# Designing an antibody Fv against a Piscirickettsia MqsR family toxin

The target, an MqsR family toxin of a type II toxin-antitoxin system: MIKKGTSFTKPTYCLDSIKAEFDRVESLRMTGIASRSIAELDFTLQDVVDCIQELEDNNFYKTMAPYTKGFTANHDVYKINYLEVDLYIKFQKVKDFFIVSFKEE

The starting Fv: VH: QVQLQESGPGLVKPSETLSLTCTVSGSSLTGQRWHWVRQPPGKGLEGLGVILSRGKTFYNSALMSRVTISKDNSKSQVSLKMSSLTAADTAVYYCARDDIMVPLDVWGQGTTVTVSS VL: DIQMTQSPSSLSASLGDRVTISCSASQGIRSSLNWYQQKPDGTVKLLIYYASRLQSGVPSRFSGSGSGTDYTLTISSLQPEDIATYYCQQNKNYLVTFGGGTKLEIK

Co-folded model of the target and the binder:
């Protein structure tokens, strides 16, 4: 049984599916918080695409269950050093994949 | 809701320096980019430059020697300075927000600047 | 700087007409192409971003298409409130550049 806020050692989503979805700037979907964080890093949206395409299974950090009842989507968290920045990147899928966080850790 | 308001002198003399301020309400300056755009009478829109969240700037190559864009996050103000004015710099000047997923989505109403003796 | 060439420079059409405006970039811009409406009073409003995405609150008669260097704005059925000048603009990198504009008048 999964508790709220529990971390897991296996991703909920296939990384290749995430990379297939976010292979172009036009296909990016993200929260307002993620987009502001990207702008604060002075990254372009192409930098975001390129960074996601560099992710590998060994960049997986943890899966988080949502804290709030009524949410059904887990968050997969990846960590990577990209363009000399240590990044914390969080994905979820409700209907479609979303970048929930893209920030400096 | 986010609002942008340009302010500054309406009439300036040739060879002087133009100073304009864009005051932003309803949002922080951080996490976004800020553009200055102008429109000479009867002509099209011309981008002057942009300031990024960390303060890096990029300028229109034809104007870069005369243009400086800066911001003050604590005052929610974005500034434009343009030196060595000529009559060709007469225009309406706009500031605009770049919320990187939706570029230049909010514009100010514009302020008219006339460069005349 | 990436140059944007917009055509026509002016256009006159009847209410209900389908109107098409073209925009060409000096290099590929990977759909980083946006369309703006400037009303006669000078106010500027985003219509379309990333070539084809309709901005919130913009009527569905506006649509955008294109890829690479060539892009199009279409108004499917011209309305009286569409009297304006329309600009394309690229944002592939940080610095933006605009097309020359298309002044739209209604007969």

The site combines the target's helical residues Val25, Glu26, Ser35, Arg36, Ile38, Ala39, Glu40, Leu45, Gln46 and Asp50 with its loop residues Met30, Asp42, Phe43 and Thr44, mixing hydrophobic and acidic side chains. Antibody residues are marked HC (heavy chain) or LC (light chain) and numbered sequentially along each chain; unmarked residues are the target's. All structures and binding outcomes here are computational estimates, and none has been measured.

## Design 1

What follows from HC p.Thr30Asp, HC p.Ser53Ala and LC p.Tyr50Phe?

Prediction: The combination is neutral, so the starting Fv remains the parent sequence, the best so far and the base for new mutations. LC Phe50 keeps the tyrosine's contacts with Val25 and Leu45 and adds Glu26, suggesting that the hydroxyl is dispensable here. HC Asp30, like threonine, only grazes Glu40. HC Ala53 still rests on Glu40 but loses a backbone hydrogen bond to Asp42. Elsewhere, HC Met101 reaches Leu28, and HC Arg54 loses its salt bridge to Glu104.

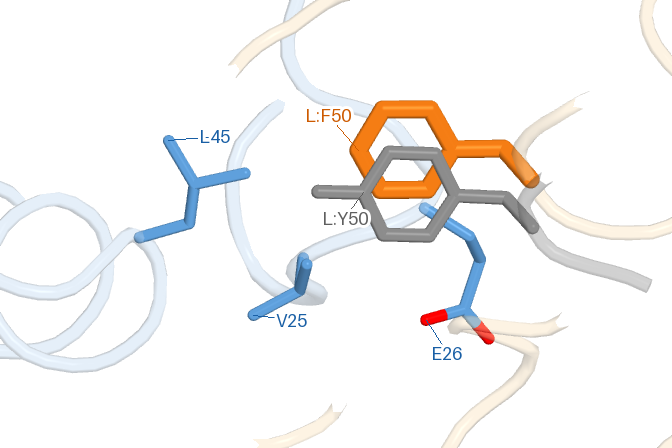
LC p.Tyr50Phe beside Val25, Glu26 and Leu45, with the old side chain gray, the new one orange and target residues blue. Each close-up shows one of several predicted models, with close polar atoms joined by dashes; the text follows the consensus of the predictions, so the two can differ.

## Design 2

How does the Fv respond to HC p.Ser53Gly, HC p.Arg54Lys and HC p.Ile100Tyr?

Prediction: These mutations are deleterious, and the parent sequence stays. In the parent, HC Ser53 and HC Arg54 engage Glu40 and Asp42, while HC Ile100 of CDR-H3 nestles against Ser35, Ile38, Ala39 and Leu45. Tyrosine may be too bulky for that largely hydrophobic patch, but the variant cannot be placed reliably, so its contacts are unknown.

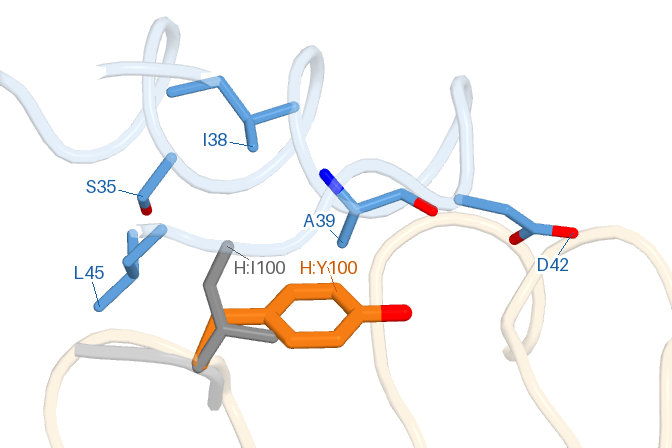
HC p.Ile100Tyr laid onto the parent's pose, near Ser35, Ile38, Ala39 and Leu45.

## Design 3

What do HC p.Ile100Ala and LC p.Tyr94Ala do together?

Prediction: The pair is deleterious and is dropped. LC Tyr94 ordinarily lies against Thr44 and hydrogen-bonds to the Asp42 backbone. Alanine probably falls short both there and at the Ile38 patch, although no dependable model of the complex shows this.

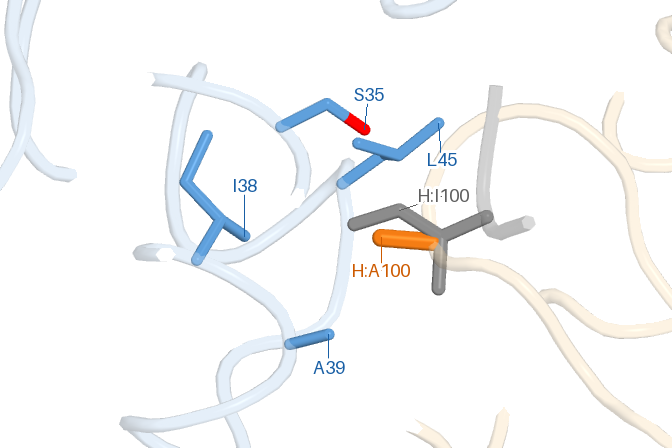
HC p.Ile100Ala with Ser35, Ile38, Ala39 and Leu45.

## Design 4

What happens with HC p.Gly31His, HC p.Arg54Tyr and LC p.Ser31Val?

Prediction: The effect is deleterious, leaving the parent sequence in place. HC Gly31 skims Arg36, Ala39 and Glu40, where histidine might lack room. Replacing HC Arg54 removes the charge paired with Glu104, and LC Val31 offers a nonpolar group where serine meets Glu26. With the new arrangement uncertain, no mutation can be singled out.

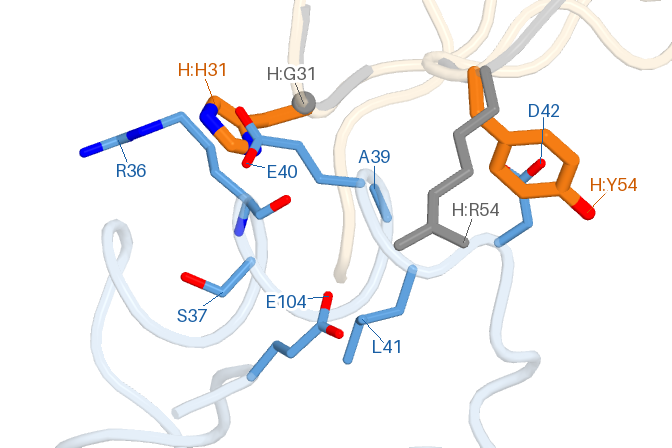
HC p.Arg54Tyr and HC p.Gly31His overlaid on the parent's pose, with Arg36, Ala39, Glu40, Asp42 and Glu104.

## Design 5

How do the CDR-H2 neighbors HC p.Leu52Tyr and HC p.Ser53Arg fare?

Prediction: Together they are deleterious, and neither is kept. The parent sets HC Leu52 against Asp42 and HC Ser53 against Glu40. Arginine would seem to suit these acids, yet no trustworthy pose emerges. Enlarging adjacent residues may crowd the loop.

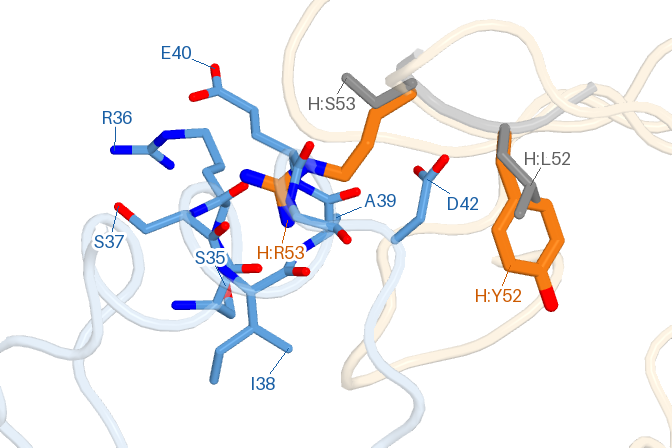
HC p.Ser53Arg and HC p.Leu52Tyr placed on the parent's pose, beside Ser35 through Asp42.

## Design 6

What comes of HC p.Gly31Met, HC p.Ile100Val and LC p.Arg30Ser?

Prediction: This set is deleterious, so the parent sequence stands. Valine trims a methyl group from the residue facing Ile38 and Leu45, serine may miss the hydrogen bond that LC Arg30 makes to Gln46, and methionine adds bulk near Ala39. Any of these could contribute, as the variant's position is unresolved.

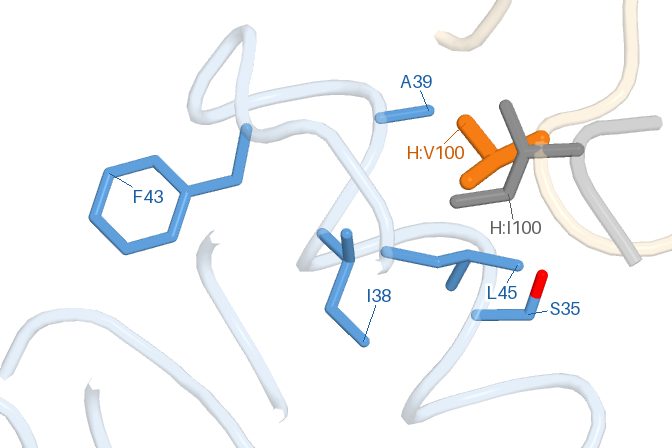
HC p.Ile100Val among Ser35, Ile38, Ala39, Phe43 and Leu45.

## Design 7

What if HC p.Arg54Lys is paired with HC p.Ile100Ala?

Prediction: A deleterious result leaves the parent sequence unchanged. Lysine retains the positive charge but may not reproduce arginine's hydrogen bond to the Glu40 backbone, while alanine gives up hydrophobic surface. The new contacts are too uncertain to separate these explanations.

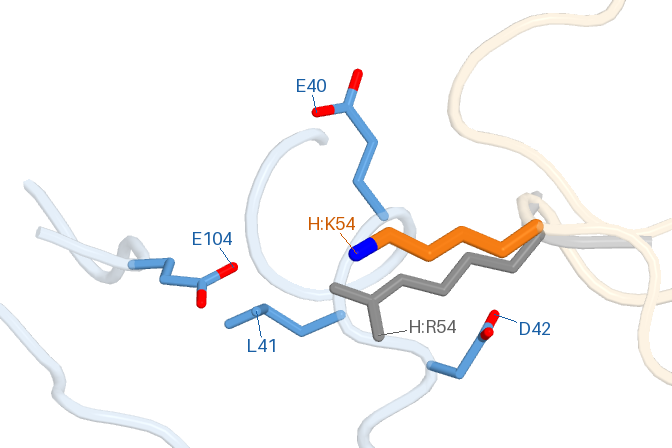
HC p.Arg54Lys with Glu40, Leu41, Asp42 and Glu104.

## Design 8

Where do HC p.Arg33Trp and LC p.Ser31Arg lead?

Prediction: The pair is beneficial, and this design becomes the parent sequence. HC Arg33 hydrogen-bonds to the Phe43 backbone; tryptophan instead bonds to the Ala39 backbone and spreads across Ala39, Asp42, Phe43 and Thr44. LC Arg31 keeps serine's contact with Glu26 and adds a salt bridge to it. Broader packing and complementary charge both plausibly help, though their shares are unknown.

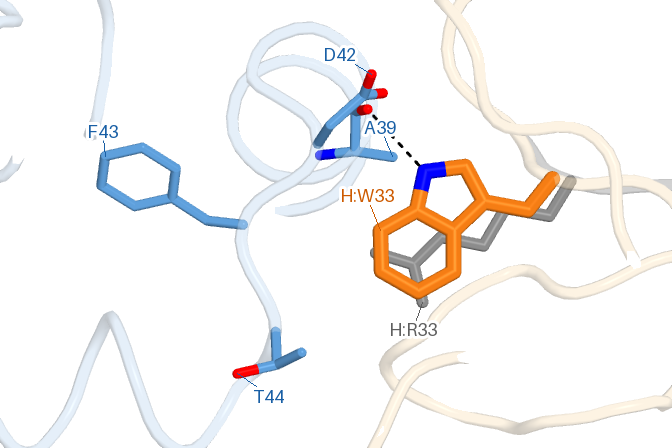
HC p.Arg33Trp against Ala39, Asp42, Phe43 and Thr44.

## Design 9

What is the effect of HC p.Ser53Ala, HC p.Met101Val and LC p.Arg53Pro?

Prediction: The combination is beneficial, and all three enter the parent sequence. HC Ala53 preserves the Glu40 contact and the backbone hydrogen bond to Asp42. HC Val101 keeps Met30 but lets go of Leu45. LC Pro53 still touches Glu26, without arginine's hydrogen bonds to the Glu26 and Leu28 backbones. These contacts do not explain the gain; perhaps the less flexible valine and proline steady their loops.

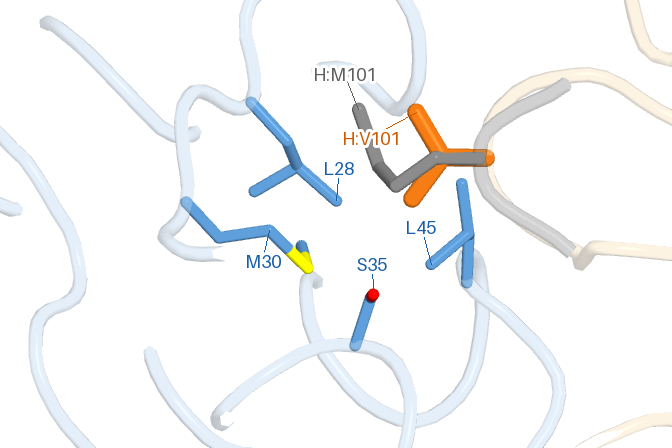
HC p.Met101Val near Leu28, Met30, Ser35 and Leu45.

## Design 10

How do HC p.Thr30Leu, HC p.Arg54Tyr and LC p.Tyr94Lys play out?

Prediction: Jointly they are beneficial and are carried forward. HC Tyr54 lies against Glu40 and hydrogen-bonds to it, giving up arginine's contacts with Leu41, Asp42 and Glu104. LC Lys94 retains the Thr44 contact and the bond to the Asp42 backbone, and its charge may suit this acidic area. HC Leu30 brushes Arg36 instead of Glu40. Backbone hydrogen bonds from HC Gly31 to Glu40 and HC Ala53 to Asp42 disappear, so the contacts alone account poorly for the improvement. The same tyrosine appears in deleterious design 4, suggesting that context matters.

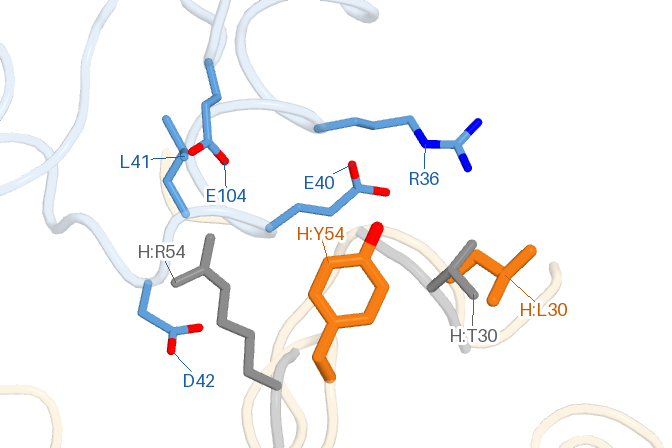
HC p.Arg54Tyr and HC p.Thr30Leu with Arg36, Glu40, Leu41, Asp42 and Glu104.

## Design 11

What results from HC p.Trp33Arg, HC p.Ile100Gly and LC p.Arg31Ser?

Prediction: The set is strongly deleterious and is discarded. It undoes design 8, removing the tryptophan ring and the charged partner of Glu26, and deletes the side chain that meets Ile38, Ala39 and Leu45. Those combined losses probably explain why no convincing pose is found.

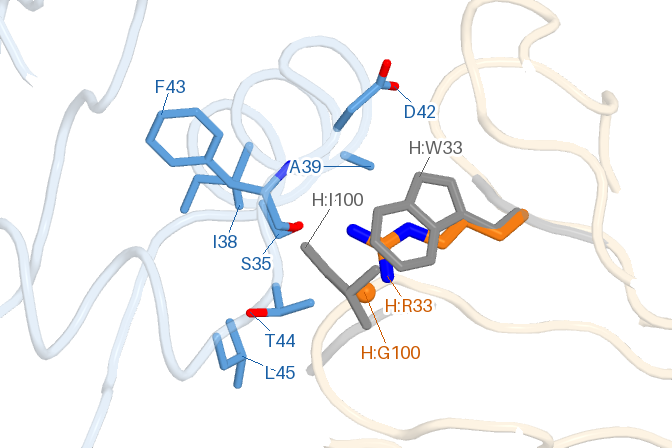
HC p.Trp33Arg and HC p.Ile100Gly superimposed on the parent's pose, with Ile38, Ala39 and Asp42 through Leu45.

## Design 12

What about HC p.Gly31Glu with HC p.Ile100Val?

Prediction: Strongly deleterious, this pair leaves the parent sequence as it is. Glutamate could crowd the helix that glycine skims and be repelled by Glu40, while valine may fill the Ile38 patch less completely. Both remain inferences without a reliable structure.

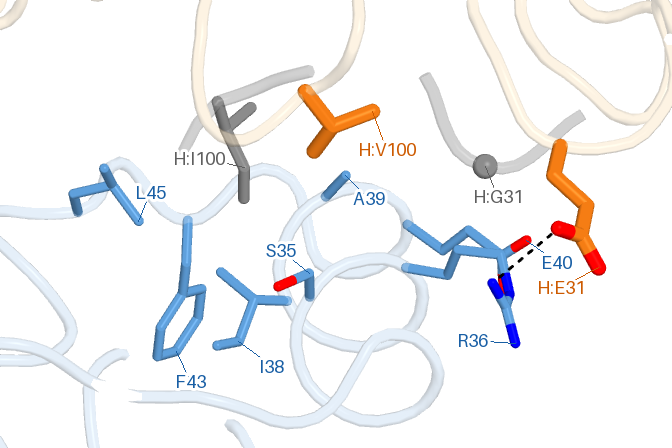
HC p.Ile100Val and HC p.Gly31Glu near Arg36, Ile38, Ala39, Glu40 and Leu45.

## Design 13

How does the interface take HC p.Trp33Arg, HC p.Ala53Arg and HC p.Ile100Ser?

Prediction: The outcome is strongly deleterious, and nothing is retained. The ring covering Ala39 and Phe43 is gone, a long side chain replaces the alanine beside Glu40, and polar serine replaces the isoleucine on Leu45. Poorer packing is a likely cause, though the new geometry is undetermined.

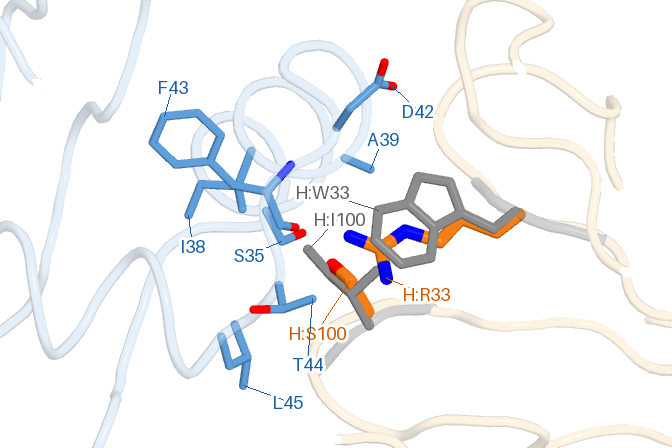
HC p.Trp33Arg and HC p.Ile100Ser laid onto the parent's pose, with Ile38, Ala39, Phe43 and Leu45.

## Design 14

What do the ring swaps HC p.Tyr54His and LC p.Tyr50Phe bring?

Prediction: They are strongly deleterious, so the parent sequence holds. Histidine may fail to reproduce tyrosine's hydrogen bond to Glu40. Phenylalanine preserves packing on Val25 and Leu45 in neutral design 1, which points suspicion at histidine. That background differs, however, and this variant's contacts cannot be assigned.

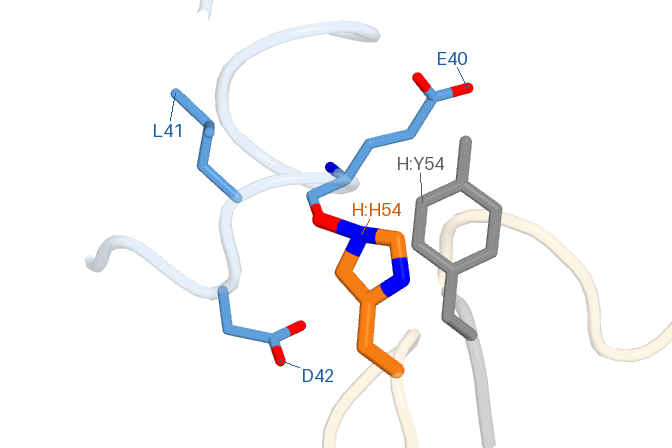
HC p.Tyr54His beside Glu40, Leu41 and Asp42.

## Design 15

What changes with HC p.Leu30Trp, HC p.Lys56Ser and HC p.Ile100Phe?

Prediction: The mutations are strongly deleterious and are not adopted. HC Leu30 and HC Lys56 make only glancing contact with Arg36 and Asp42, respectively. Phenylalanine is hydrophobic, but its flat ring may fit the Ile38 patch worse than branched isoleucine. No secure pose confirms this.

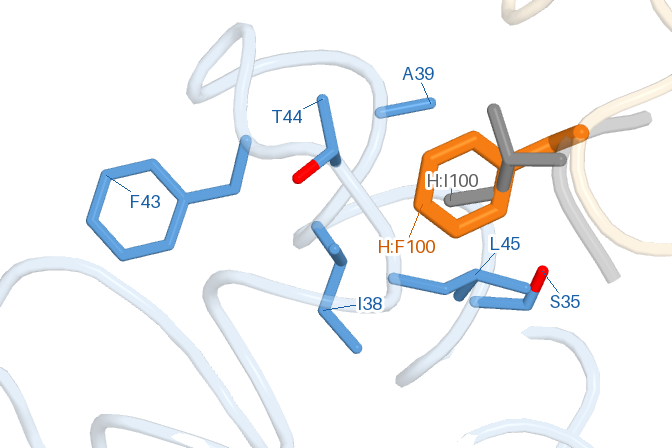
HC p.Ile100Phe among Ser35, Ile38, Ala39, Phe43, Thr44 and Leu45.

## What the predictions favor

Design 10 is the best overall, with a confidently modelled interface and far better predicted binding than the start.

Its sequence: VH: QVQLQESGPGLVKPSETLSLTCTVSGSSLLGQWWHWVRQPPGKGLEGLGVILAYGKTFYNSALMSRVTISKDNSKSQVSLKMSSLTAADTAVYYCARDDIVVPLDVWGQGTTVTVSS VL: DIQMTQSPSSLSASLGDRVTISCSASQGIRRSLNWYQQKPDGTVKLLIYYASPLQSGVPSRFSGSGSGTDYTLTISSLQPEDIATYYCQQNKNKLVTFGGGTKLEIK

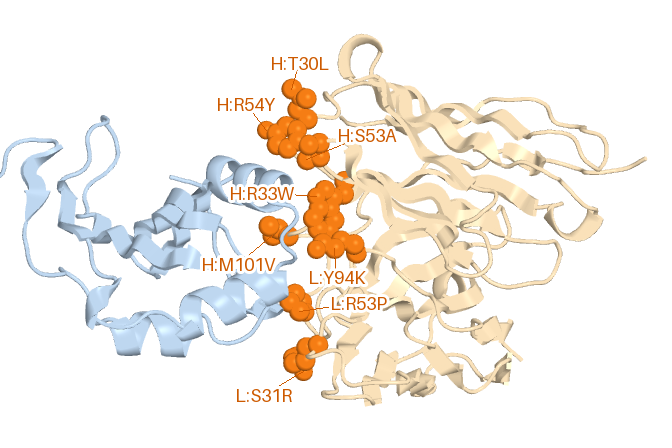
The final complex, with the target pale blue, the Fv pale orange and side chains that differ from the start as orange spheres.

The predictions favor tryptophan at HC 33, spanning Ala39 and Asp42 to Thr44, and isoleucine at HC 100, against Ile38, Ala39 and Leu45. Packing continues through HC Val101 on Met30, HC Leu52 on Asp42, compact HC Ala53 on Glu40, LC Pro53 on Glu26 and aromatic LC Tyr50 on Val25 and Leu45.

Around the acids, they favor positive charges and hydrogen-bond donors: LC Arg31 for Glu26, LC Arg30 for Asp50, LC Lys94 for the Asp42 backbone and HC Tyr54 for Glu40.

They disfavor designs that replace HC Ile100, whether with smaller, polar or aromatic residues, as well as those that enlarge HC Gly31, put arginine at HC 53, or put lysine or histidine at HC 54. Because every mutation comes with others, these preferences are inferred from combinations.